The target is a ferredoxin from Paraburkholderia.

Target sequence: MTHVVTQACERCKYTDCVEVCPTDSFHEGPEMLVINPDDCIDCGVCIIECPVDAILEADDLPPVEREAAVAFNHAQSRIWPLITRKKAPLADPASRVVPRDASRTDG

Starting binder sequence: GLEMRRRFKRRLLRIFREALREALEEGFSPRELKRLFNKLHRAAMMVVLEVARDSPVDRFLMFVDMKEAFKEVLREFGYESFHDLLRSR

A model of the two together, with the target as the first chain:
Amino acid sequence: MTHVVTQACERCKYTDCVEVCPTDSFHEGPEMLVINPDDCIDCGVCIIECPVDAILEADDLPPVEREAAVAFNHAQSRIWPLITRKKAPLADPASRVVPRDASRTDG
Amino acid sequence: GLEMRRRFKRRLLRIFREALREALEEGFSPRELKRLFNKLHRAAMMVVLEVARDSPVDRFLMFVDMKEAFKEVLREFGYESFHDLLRSR
Repeated sequence: MTHVVTQACERCKYTDCVEVCPTDSFHEGPEMLVINPDDCIDCGVCIIECPVDAILEADDLPPVEREAAVAFNHAQSRIWPLITRKKAPLADPASRVVPRDASRTDG
Repeated sequence: GLEMRRRFKRRLLRIFREALREALEEGFSPRELKRLFNKLHRAAMMVVLEVARDSPVDRFLMFVDMKEAFKEVLREFGYESFHDLLRSR
């Protein structure tokens, strides 16, 4: 089938997945990415490299949600420009974990 | 390390090159091309996950190597991208 970018991407727009897509199927919107299902070979490499789990195999969604997600990704991929290189995320500081416990010195 | 990645990429180049040559000779449709390269990329992904199971950095780099191998083969056959290949069919 294909892979789809979900609304989780809207928060951060991480682009690590772009670097590993063998068919350059990613397109970049202002707040999120989408995957062109016409080009996607459904390999799943992008899921492995997504830091916020924003990408799903379309077959893992319930049928109604699946159809909506695929249609949105397809429609937007025809409008939004191709992206082939990683970029800085939108909300990188907002996703930062406070490293208090990792810096303990009693160890 | 680096030698393992070079060996992996050389093997992928050979596999992708042979597969694409045969697919074009047999007149594969876009659907058949996507199915073929789905199978090849999933198999290669399984190798990467096993070999680099303890190194996320090596895993990422080998996935990039896999992408680059496929793109190089597409260019060898005169296609700028997979999209271009699919449109040609």

All structures and effects on binding described here are computer predictions, not laboratory measurements.

What happens when the starting binder takes Phe37Val and Lys67Glu? The modelled interaction gets far weaker, with no reliable pose. Binder Phe37 only grazes target Ile41, but Lys67, on helix 3, hydrogen-bonds to the backbone of target Val18, Glu19 and Thr84, lies along Val20 to Pro22, and pairs with Asp24. Glutamate probably clashes with this acidic site, though neither mutation is tested alone. The starting design remains the running best.

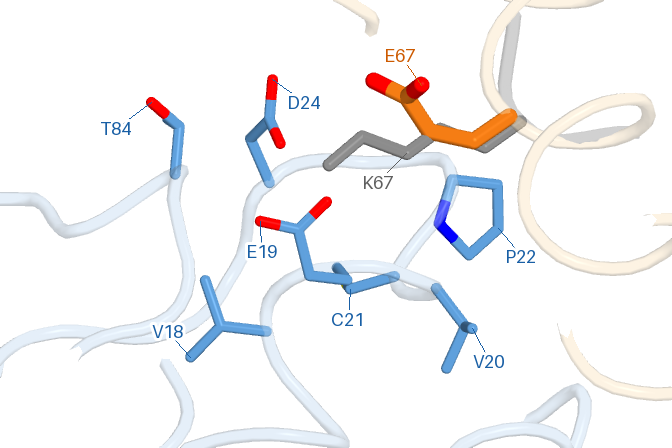
Lys67Glu near target Val18 to Pro22, Asp24 and Thr84, laid onto the earlier pose, with the old side chain gray, the new one orange and target residues blue. Only one of the repeated predictions is pictured each time, with dashes for its possible hydrogen bonds; the text follows the consensus of the predictions, so the two can differ.

How do Phe63Ile and His83Asn fare? The predicted effect is strongly negative, and the binder has no dependable placement. Its original Phe63 rests against target Val20, Val45, Ile48 and Glu49, while His83 hydrogen-bonds to target Asp39. A smaller, branched isoleucine may cover that largely nonpolar patch poorly.

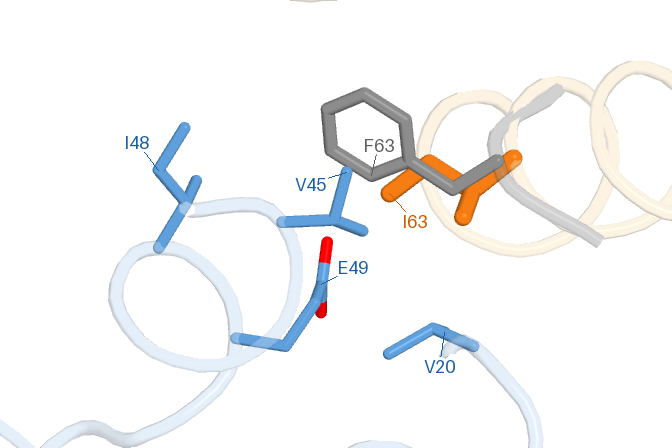
Phe63Ile with target Val20, Val45, Ile48 and Glu49.

What about two tyrosines on helix 3, Arg59Tyr and Lys67Tyr? Again the modelled interaction gets much weaker, leaving the pose uncertain. Binder Arg59 and Lys67 form salt bridges with target Glu49 and Asp24, respectively. Uncharged tyrosine can replace neither, which plausibly explains the result.

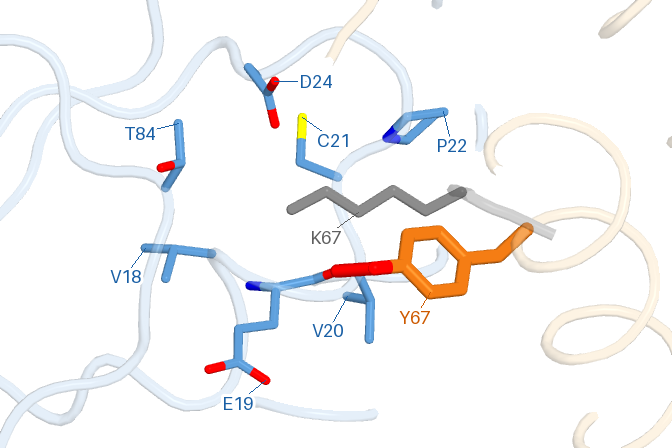
Lys67Tyr with target Val18 to Pro22, Asp24 and Thr84.

Do Arg42Glu and Leu86Gln make a difference? The predicted effect is roughly neutral, so neither is kept. Binder position 42, on helix 2, loses its salt bridge to target Glu57 and its hydrogen bond to the Asp42 backbone. On helix 4, Gln86 hydrogen-bonds to target Asp38 and Asp39, which leucine only brushes. Gain and loss may cancel.

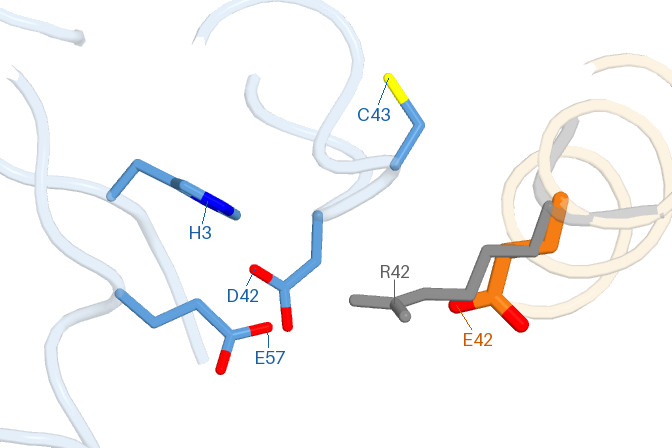
Arg42Glu with target His3, Asp42, Cys43 and Glu57.

What follows from Lys34His and Met45Phe on helix 2? The modelled interaction gets far weaker. Binder Lys34 hydrogen-bonds to the backbone of target Pro37, Asp38 and Cys40; the shorter, mostly neutral histidine misses Pro37. Phe45 meets target Val45 and Ile48 as methionine does, but binder Leu49 loses touch with Ile48. Lost charge or added bulk could be responsible.

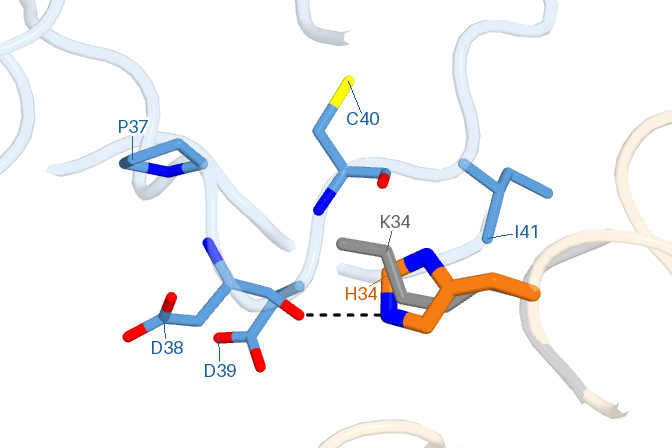
Lys34His with target Pro37 to Ile41.

How does a variant with Leu49Ile and Phe63His compare? Its predicted effect is negative. Binder Ile49 lacks leucine's contact with target Ile48, and His63 keeps target Val20 and Val45 but gives up Ile48 and Glu49. Both mutations withdraw from Ile48, suggesting that covering this nonpolar side chain matters.

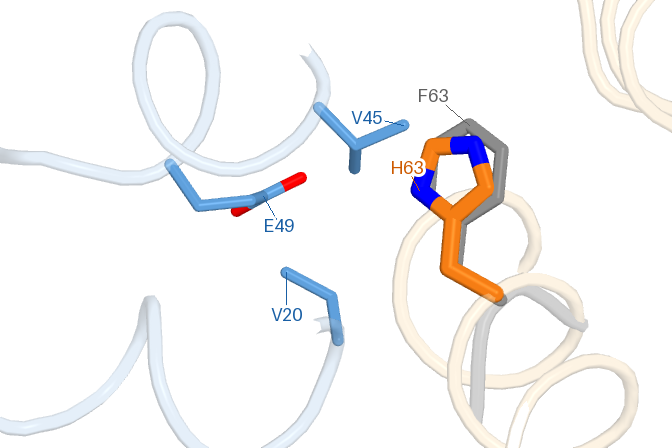
Phe63His with target Val20, Val45 and Glu49, the old binder laid onto the new pose.

What if Lys67Glu comes with Leu86His? The modelled interaction weakens sharply, and no trustworthy pose emerges. Binder Leu86 has little contact to lose, whereas Lys67 has an extensive network. Both variants carrying Glu67 behave alike, which points toward repulsion from target Asp24 and nearby backbone oxygens.

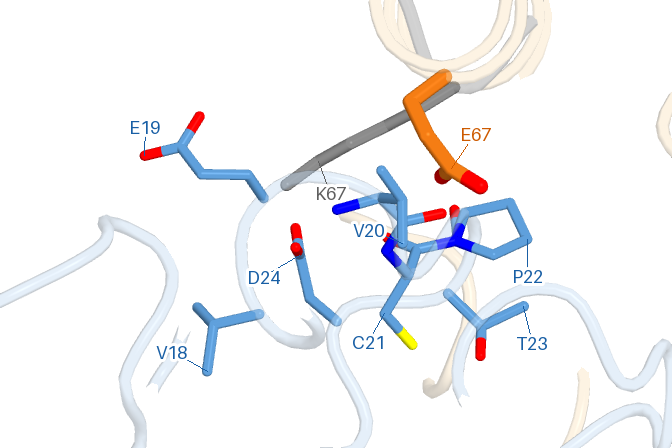
Lys67Glu with target Val18 to Asp24, laid onto the earlier pose.

What do Met45Arg and Phe60Arg do? The modelled interaction gets stronger, and this variant becomes the running best. Binder Arg45 retains methionine's contacts with target Val45 and Ile48 and adds a hydrogen bond to the Cys43 backbone. On helix 3, Phe60 lies against target Glu19, Val20 and Glu49, whereas Arg60 forms salt bridges with Asp16, Glu19 and Glu49. These probably outweigh the nearby positive charge of target Lys86, although the credit belongs to the pair of mutations.

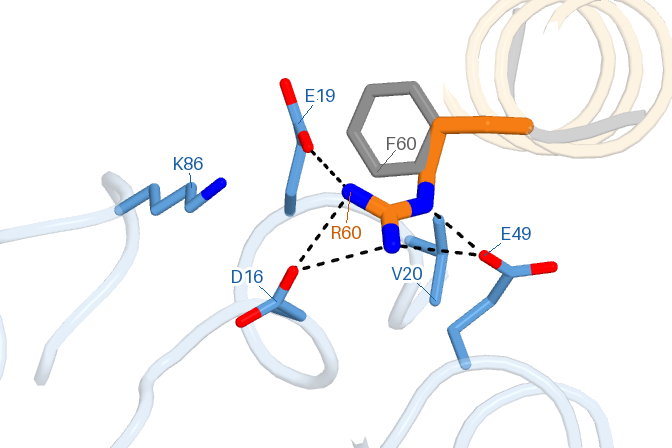
Phe60Arg with target Asp16, Glu19, Val20, Glu49 and Lys86.

With those arginines in place, what comes of Met66Phe and Leu86Tyr? The predicted effect is strongly negative. Binder Phe66 and Tyr86 settle against target Val45 and Asp38, respectively, where the old residues make only glancing contact. The contacts do not explain the decline.

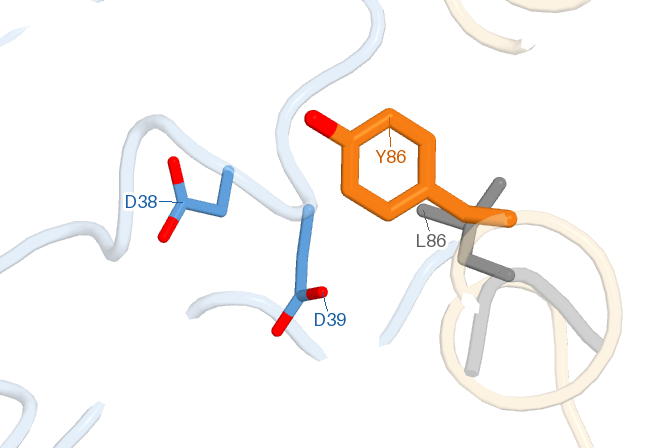
Leu86Tyr with target Asp38 and Asp39.

Where do Arg60Ala and Phe70Met lead? They give a weaker modelled interaction. Binder Ala60 cannot make arginine's salt bridges, while Met70 still meets target Pro22 as phenylalanine does. Binder Lys71 also loses its pairing with target Asp24. The missing charge at position 60 is the likelier cause.

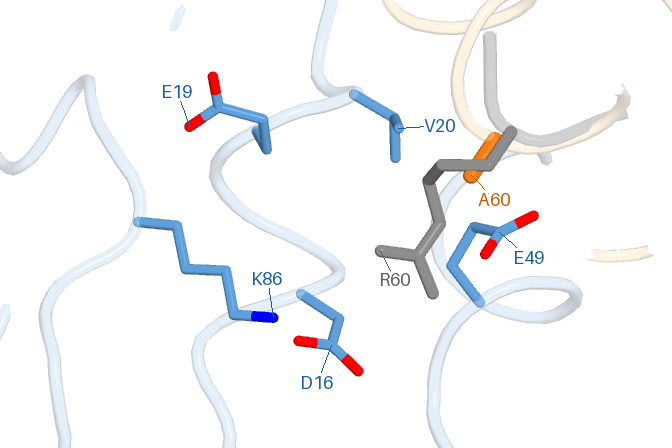
Arg60Ala with target Asp16, Glu19, Val20, Glu49 and Lys86.

How does the binder respond to Asn38Met and Arg59His? The predicted effect is negative. Binder Asn38, on helix 2, hydrogen-bonds to the backbone of target Ile41 and Asp42, while methionine merely rests there. His59 swaps arginine's salt bridge with target Glu49 for a hydrogen bond and leaves Ile48. Either loss could account for the result.

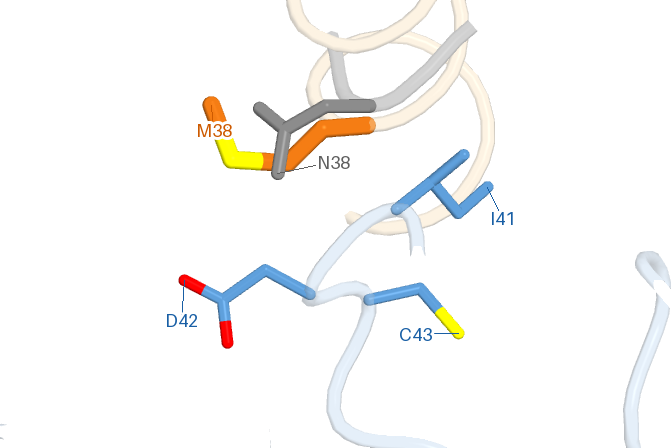
Asn38Met with target Ile41, Asp42 and Cys43.

What is the effect of Gly1Ser and Lys67Arg? The modelled interaction is about unchanged, and neither is adopted. Binder position 1 makes no lasting target contact either way. Arg67 preserves the salt bridge with target Asp24 and hydrogen-bonds to the backbone of Glu19, Cys21 and Thr84, where lysine now uses Val18 and Glu19. Either long, positive side chain seems to suit this site.

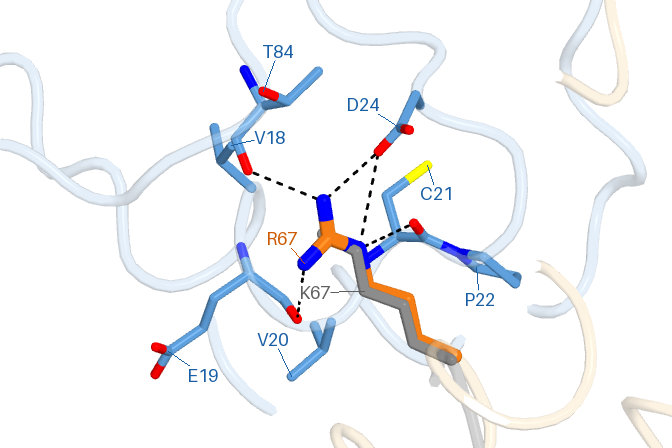
Lys67Arg with target Val18 to Pro22, Asp24 and Thr84.

What about Phe37Leu together with Arg42Glu? The predicted effect is close to neutral, and the running best stands. Binder Leu37 sits more fully against target Ile41 than phenylalanine does, while Glu42 forfeits salt bridges with target Asp42 and Glu57. With charge reversal tolerated a second time, Arg42 may matter less than its contacts suggest, unless the accompanying mutations compensate.

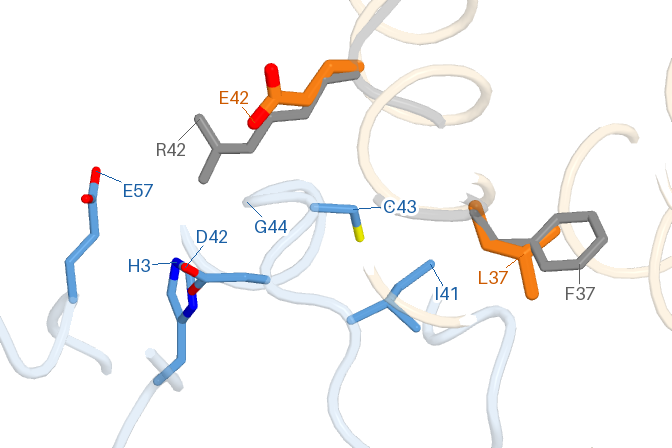
Arg42Glu and Phe37Leu with target His3, Ile41 to Gly44 and Glu57.

How do Lys71Ala and Leu86Gln turn out? The modelled interaction stays much the same, so both are set aside. Binder Ala71, on helix 3, drops the salt bridge with target Asp24. Gln86 again hydrogen-bonds to target Asp38 and Asp39, but binder Lys34 again loses its bond to Asp38, so glutamine may partly just displace an existing contact.

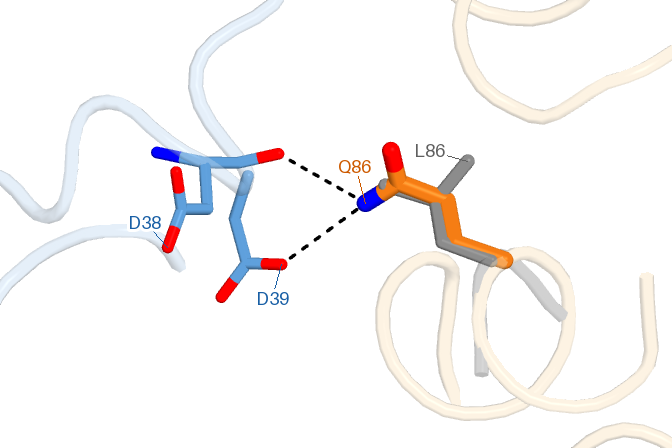
Leu86Gln with target Asp38 and Asp39.

What happens with Asp58Leu and Ser81Arg? The predicted effect is positive, making this the new running best. Neither original residue touches the target steadily, nor does Leu58. From a binder loop, Arg81 reaches out to pair with target Asp39, hydrogen-bond to the Asp24 backbone and lean on Leu82. These contacts are the likely source of the gain, though removing the negative Asp58 may also help against so acidic a surface.

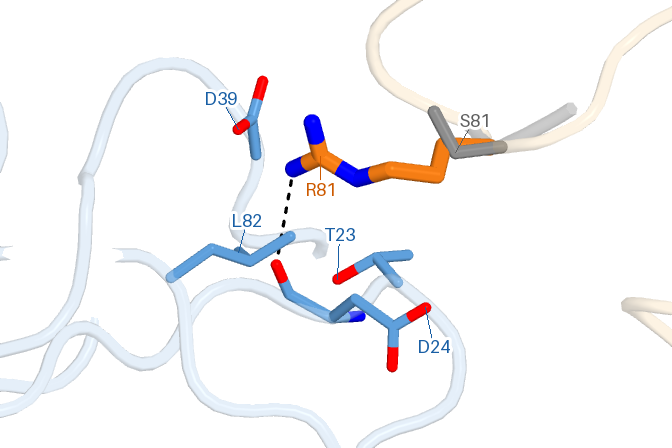
Ser81Arg with target Thr23, Asp24, Asp39 and Leu82.

What do Glu26Arg and Lys67Arg bring to that design? They leave the modelled interaction essentially level and are not carried forward. Binder position 26, on helix 1, has no steady target contact with either residue, and Arg67 again substitutes for lysine at target Asp24 and the neighboring backbone. Extra positive charge away from the interface appears to offer little here.

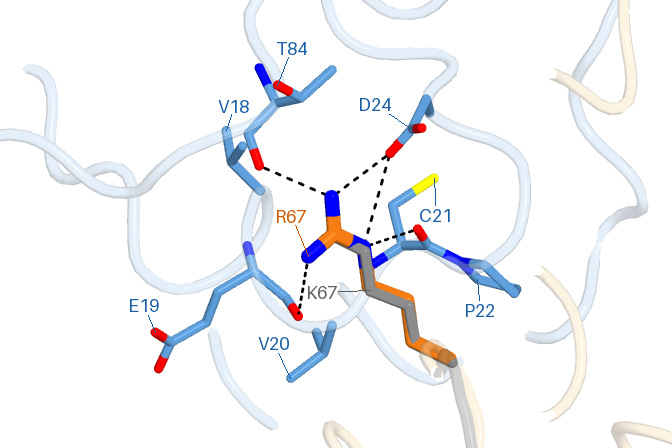
Lys67Arg with target Val18 to Pro22, Asp24 and Thr84.

How do Arg42Val and Arg81Met fare? The modelled interaction gets far weaker, with no reliable pose. Nonpolar replacements cannot make binder Arg42's salt bridges with target Asp42 and Glu57, or Arg81's with Asp39. Yet earlier designs manage without either arginine individually, so the combined loss, or valine's poor fit in a helix, may be the cause.

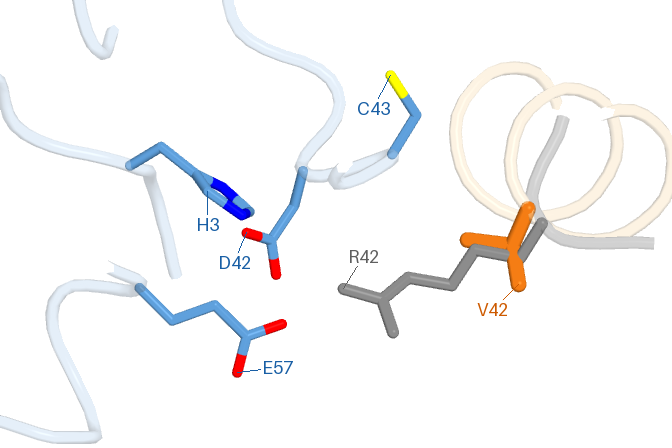
Arg42Val with target His3, Asp42, Cys43 and Glu57, laid onto the earlier pose.

The best design overall carries Met45Arg, Asp58Leu, Phe60Arg and Ser81Arg. Its modelled interaction is far stronger than the starting design's, and its interface is predicted with confidence.

Final binder sequence: GLEMRRRFKRRLLRIFREALREALEEGFSPRELKRLFNKLHRAARMVVLEVARDSPVLRRLMFVDMKEAFKEVLREFGYERFHDLLRSR

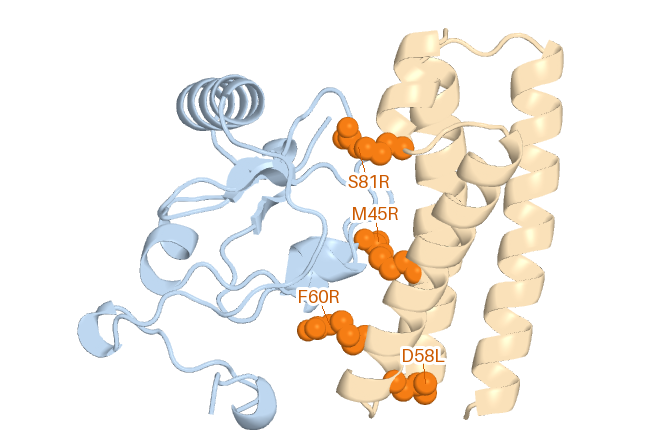
The whole final complex, with the target pale blue, the binder pale orange and side chains that differ from the start as orange spheres.

The predictions favor long, positive side chains aimed at this target's acidic residues and backbone oxygens. On the binder, that means lysine or arginine at 67 for target Asp24, Arg59 and Arg60 for the cluster of Asp16, Glu19 and Glu49, and Arg81 for Asp39. They also favor keeping binder Lys34 and Asn38, which hydrogen-bond along the target backbone from Pro37 to Asp42. Binder Phe63 and Leu49 cover the nonpolar patch of target Val20, Val45 and Ile48, joined by Arg45, which combines packing with a backbone hydrogen bond. Binder positions 42 and 71 appear more forgiving.

Because the mutations come in pairs, individual roles remain inferences. The predictions argue against glutamate or tyrosine at binder position 67, smaller side chains at 63, stripping charge from 59 or 60, making 42 and 81 both nonpolar, and adding aromatic bulk at 66 and 86 together.